# A helical minibinder against a DUF736 domain-containing protein

Target, a DUF736 domain-containing protein: MANIGTFTADKDGFTGTLRTLTLNVKVKLAPNDKGSSENAPDFRLQAAGHDIGAAWNKTSEAGREYKSVTLDDPSFPAPVYARLIDGEDGTHDLIWSRSKPQAA

Starting binder, 79 residues: SSDDDAAIEALVLALLDDTYEAYLALFRKNYPGGSITKAELYNEYRKKSGGGPSSTEEILDKLTEAFFDLMDEYEKKNS

The site is a face of target strands bordered by loops. Target Y66, Y81, I85 and I95 offer nonpolar surface, with basic K58, R64 and R83 and acidic E88, D89 and D93 around them. Binder helix 1 runs from target S97 to the acidic patch, while helix 3 runs from target Y81 to R64.

All structures and binding outcomes here are computed predictions, with no assay behind them. Each variant is built on, and compared with, the best design so far, called the template.

## The strand face and its flanks

T64V, in helix 3, is predicted to be advantageous and becomes the template. Threonine rests against target Y66 and I85, and valine keeps both while also reaching R83. Replacing a hydroxyl with a methyl at nearly constant size probably suits this nonpolar spot.

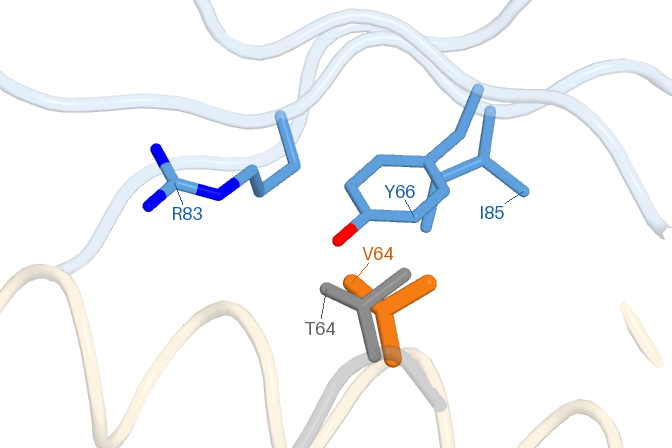
T64V beside target Y66, R83 and I85, with the old side chain gray, the new one orange and target residues blue. Each close-up shows one of several predicted models, with close polar atoms joined by dashes; the discussion ignores those that don't recur across predictions.

E57Q, earlier in helix 3, is predicted to be tolerated, without a gain that would change the template. The salt bridge to target R83 becomes a hydrogen bond, while the backbone hydrogen bond to R83 and the packing against target Y81 persist. The charge appears dispensable here.

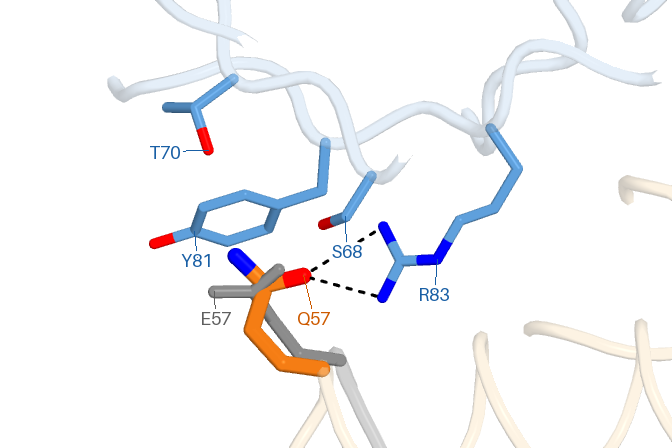
E57Q with target S68, T70, Y81 and R83.

A14Q/L60Y gives a poorer predicted binder. Binder position 14, in helix 1, only grazes the target with either side chain. In helix 3, tyrosine keeps leucine's contacts with target Y81 and R83 and adds packing and a hydrogen bond at S97, but binder E57 comes away from Y81. The larger ring may disturb its neighbours, though neither substitution is tested alone.

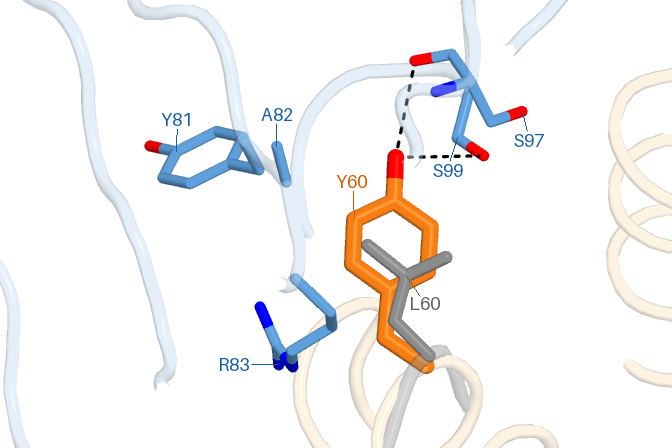
L60Y among target Y81, R83 and S97.

T19Y/D72Y is predicted to be severely damaging. In helix 1, the new tyrosine keeps target I95 but trades A2 for W96 and S97. In helix 3, the salt bridge from binder D72 to target R64 disappears with no lasting replacement. Binder V64 also leaves target I85. Added bulk, lost charge pairing or both could be responsible.

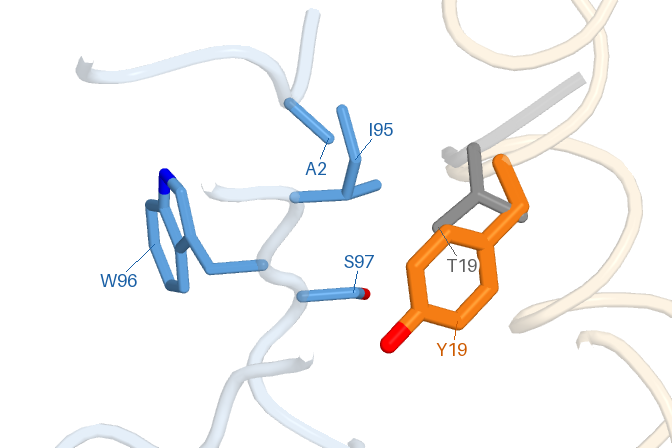
T19Y near target A2, I95, W96 and S97.

With K48D/V64W/E65N, the design is a far poorer predicted binder. No reliable bound arrangement emerges, so only the old contacts are informative. Binder K48, in helix 2, pairs with target E61, which an aspartate might repel. Binder E65 touches target S60 and hydrogen-bonds to the E61 backbone, and tryptophan may be too large for the space that binder V64 fills.

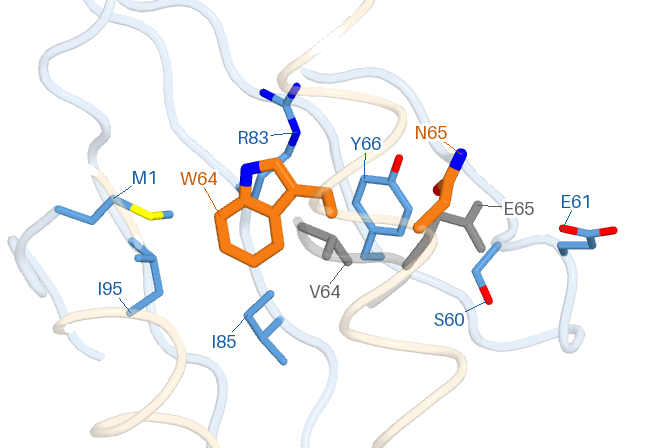
V64W/E65N with target S60, E61, Y66, R83 and I85.

F67Y leaves predicted binding about level and is not kept. Either ring on helix 3 only brushes target I85, and the added hydroxyl finds no partner on the target.

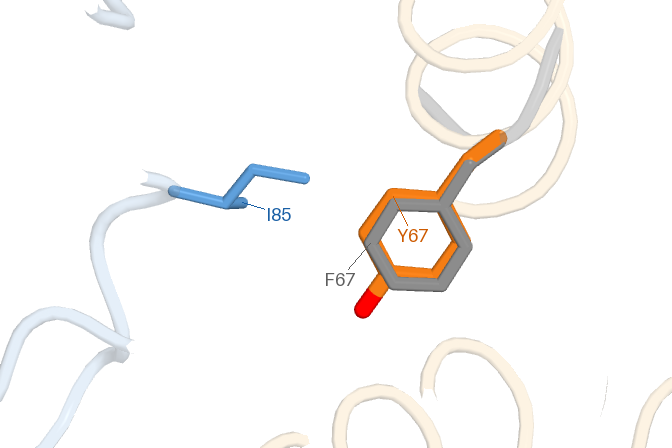
F67Y next to target I85.

A22G/E57D is predicted to be neutral, so the template stands. Glycine loosens the contact of helix 1 with target I95. The shorter aspartate retains both polar links to target R83 but gives up Y81, which binder T56 now touches. Binder D18 loses its hydrogen bonds to target S97 and S99, with no evident net cost.

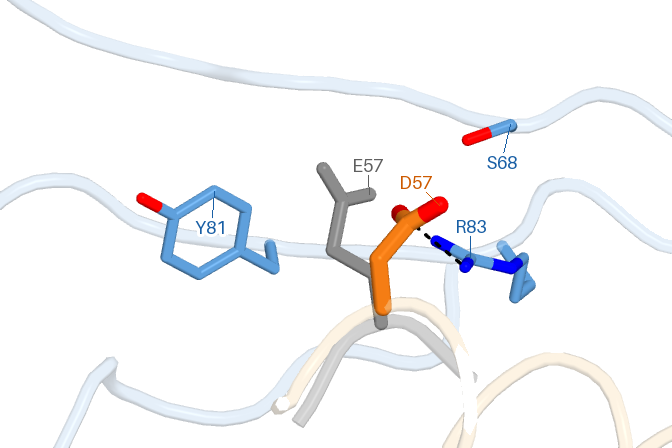
E57D alongside target S68, Y81 and R83.

## Helix 1 and the target loops

L15H/N30R makes a better predicted binder, and both substitutions join V64 in the template. Where leucine simply leans on target S99, histidine also packs against S97 and hydrogen-bonds to S97 and the R98 backbone. At the end of helix 1, arginine replaces a hydrogen bond to the backbone of target E88 with a salt bridge to its side chain. Both changes plausibly suit these polar loops, but their contributions are not separated.

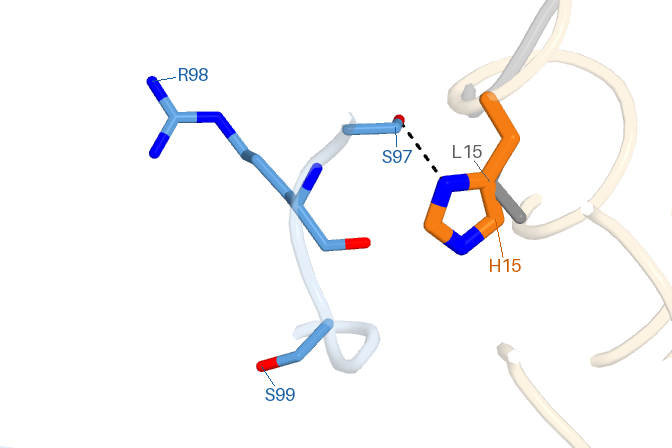
L15H beside target S97, R98 and S99.

H15L/T19A is predicted to be damaging. The restored leucine still touches target S97 and bonds to it through the backbone, but histidine's contacts with R98 and S99 are gone. Alanine hardly reaches target I95, against which threonine packs. The result is consistent with a useful histidine, although the lost packing could also explain it.

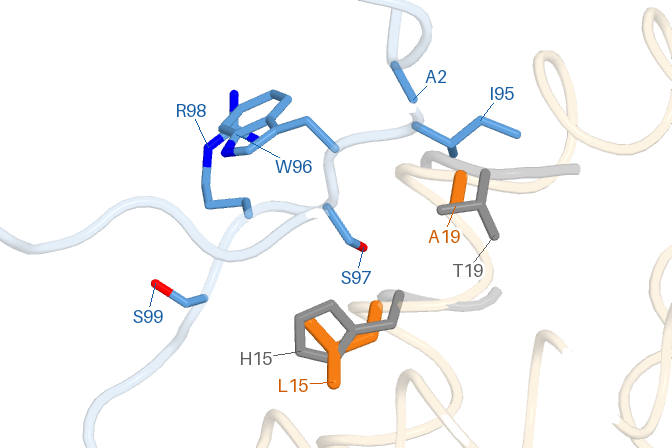
H15L/T19A with target A2, I95 and S97 to S99.

D18V/K29H/R30D yields a poorer predicted binder. Valine touches target S97 without aspartate's hydrogen bond. Binder K29 forms salt bridges with target D89 and D93 and a hydrogen bond with T91, whereas histidine reaches only D89. Binder D30 bonds to the backbone of target E88 but puts like charges together. Losing positive charge opposite this acidic patch is a likely contributor.

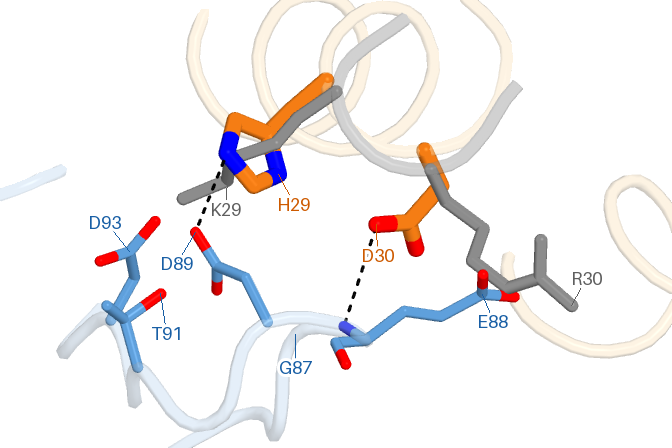
K29H/R30D facing target E88, D89, T91 and D93.

## Around target I85 and I95

For H15Y/L60W/D72Y, the predicted effect is damaging. Binder Y15 exchanges histidine's hydrogen bonds for one to the backbone of target K100. Tryptophan spreads over target A82, R83 and I95 to S97, while target Y81 loses its contacts with binder positions 56, 57 and 60. The salt bridge from position 72 to target R64 also goes. The broader aromatic contact apparently fails to offset these losses.

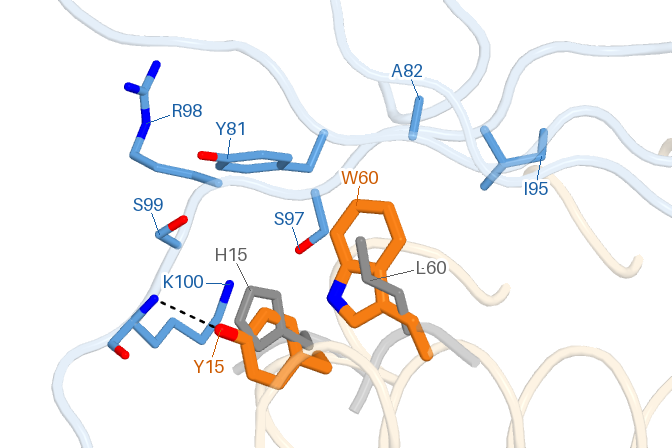
L60W and H15Y among target Y81, A82, I95, S97 and K100.

L26M, in helix 1, is predicted to be tolerated but does not replace the template. Methionine keeps leucine's contacts with target I85 and D93 and extends to I95. Binder Y23 loses I95 at the same time, so packing may merely be redistributed.

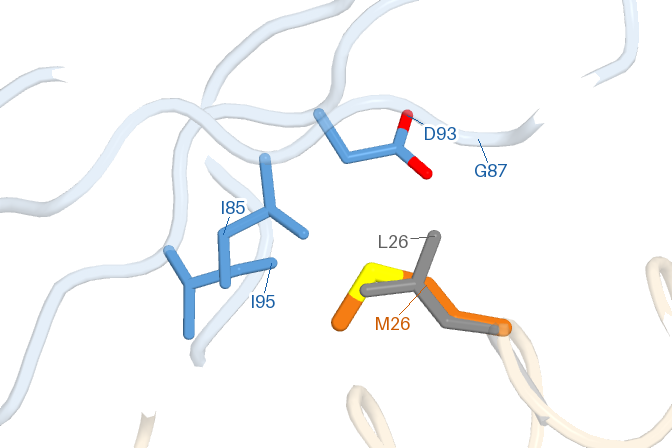
L26M against target I85, D93 and I95.

A22I/F68V/E75Q is a much poorer predicted binder, with no dependable placement on the target. In the template, binder A22 sits against target I95, F68 spans target S60, R64, Y66 and I85, and E75 pairs with target R64. Crowding at the first position, a cavity at the second and lost charge at the third are all possible causes.

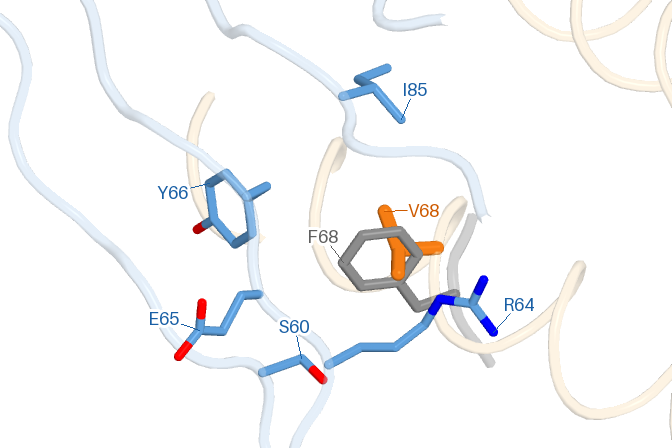
F68V with target S60, R64, Y66 and I85.

A22K/Y31W/V64M is predicted to be strongly damaging, and the geometry of the complex becomes uncertain. Binder Y31, in a loop, only skims target R64 in the template. Binder A22 and V64 lie directly against the target strands, where longer side chains might hold the helices away, though no substitution is isolated.

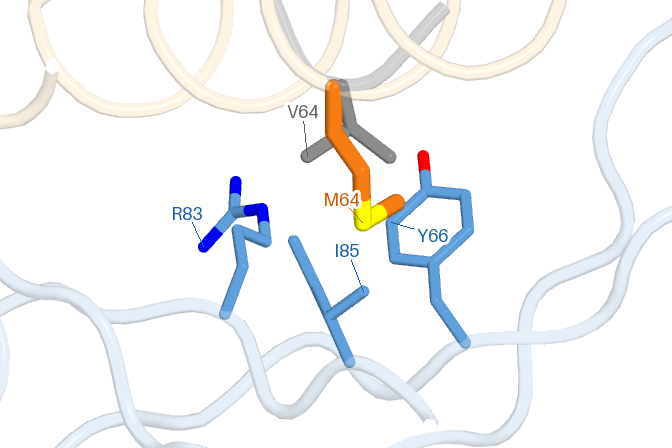
V64M overlaid on the template's pose, with target Y66, R83 and I85.

## The rim and adjoining strands

A22G/T56D/E57D makes little difference to predicted binding and is set aside. Glycine again loosens the contact with target I95. In helix 3, binder D56 keeps threonine's packing against target Y81 and S99, while its hydrogen bond moves from the S99 backbone to that of K100. Binder D57 leaves Y81 but holds target R83. This edge seems to accommodate small polar exchanges.

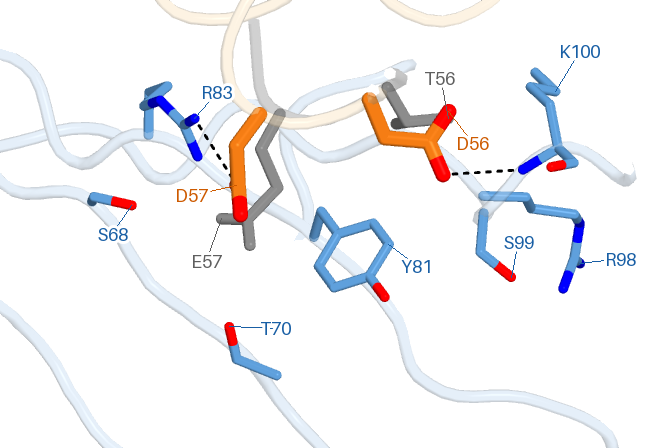
T56D/E57D near target Y81, R83, S99 and K100.

H15N/A22G is predicted to be tolerated, leaving the template unchanged. Asparagine preserves the hydrogen bond to target S97 and packs against K100 in place of histidine's other contacts, while glycine only grazes target A2 and I95. A smaller polar side chain may therefore suffice at binder position 15.

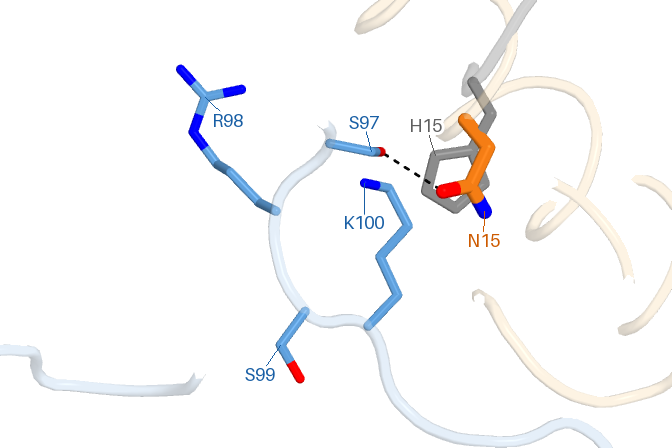
H15N beside target S97 to K100.

K29I/E57V produces a far poorer predicted binder, whose bound position cannot be assigned with confidence. Isoleucine cannot make lysine's polar links to target D89, T91 and D93, and the valine side chain cannot pair with target R83. Removing polar partners from both helices at once may explain the size of the loss.

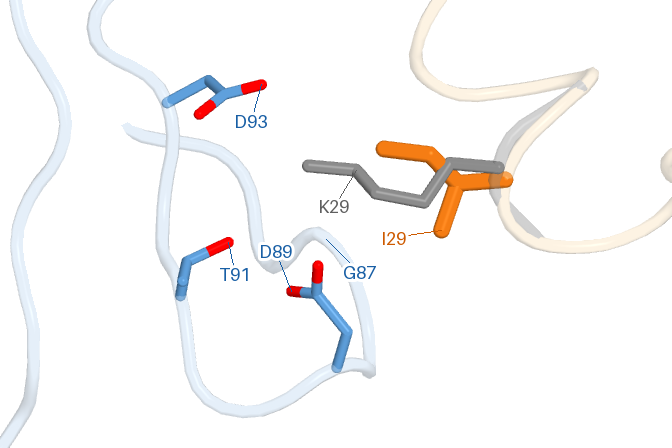
K29I overlaid on the template's pose, with target D89, T91 and D93.

Y23I, in helix 1, is neutral for predicted binding and is not carried forward. Tyrosine lies against target I85 and I95, whereas isoleucine makes no persistent target contact. The contacts do not explain why this loss costs so little.

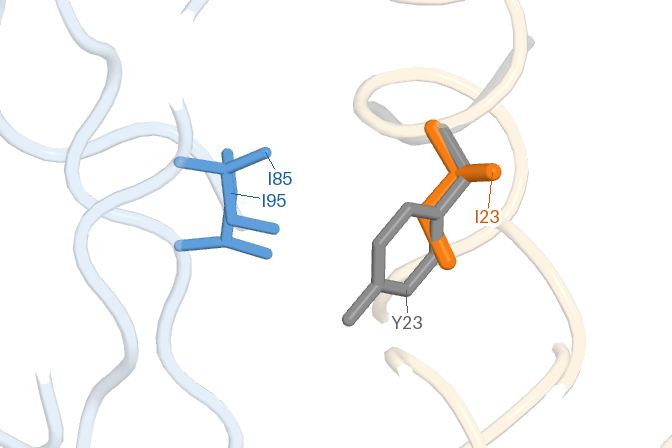
Y23I near target I85 and I95.

L26M/K29R/E57Q is predicted to be advantageous, and all three substitutions are kept. Methionine adds contact with target I95, arginine maintains lysine's polar links to target D89, T91 and D93, and glutamine hydrogen-bonds to target R83 in place of a salt bridge. L26M alone is neutral, as is E57Q on an earlier template. This points to K29R, perhaps through its broader charged group, or to an effect of the combination.

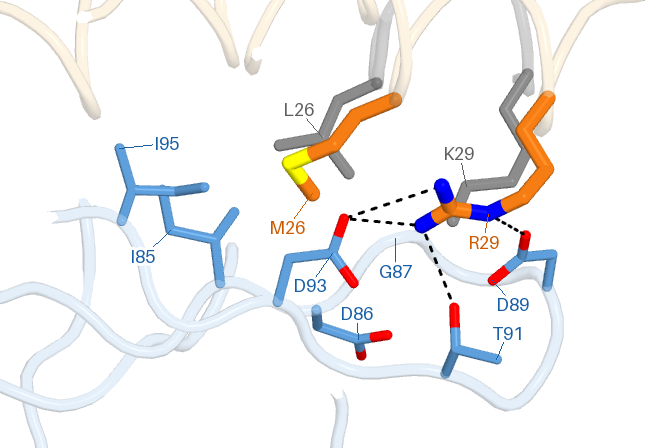
L26M/K29R with target I85, D89, T91, D93 and I95.

## The whole interface

The best design carries L15H/L26M/K29R/N30R/E57Q/T64V. It is a far better predicted binder than the start, with a confidently modelled interface.

Final sequence: SSDDDAAIEALVLAHLDDTYEAYLAMFRRRYPGGSITKAELYNEYRKKSGGGPSSTQEILDKLVEAFFDLMDEYEKKNS

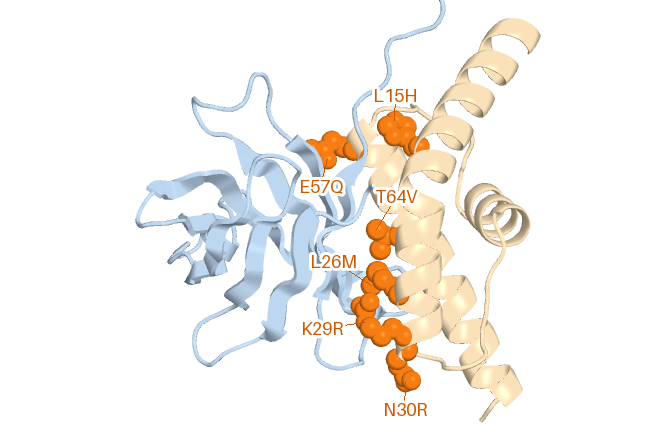
The final complex, with the target pale blue, the binder pale orange and side chains that differ from the start as orange spheres.

The predictions favor a closely fitted nonpolar centre over target Y66, I85 and I95. On the binder, this means compact V64, leucine or methionine at 26, and a small residue at 22. Binder F68 and L60 extend the packing along helix 3, although their replacements are only tested alongside other substitutions.

Around that centre, the predictions favor matching the target's polarity. Binder positions 29 and 30 do best with positive charges opposite target E88, D89 and D93. Position 15 suits a hydrogen-bonding side chain for target S97, and position 57 accepts glutamate, aspartate or glutamine for target R83. The best design also retains binder D61 against target K58 and R83, and binder D72 and E75 against target R64.

Predicted binding falls in variants that put bulky residues at binder positions 19, 22, 60 or 64, shrink F68, or remove the charges facing the acidic patch or target R64. These warnings all come from combined substitutions, so they mark changes to avoid without proving any one of them harmful alone.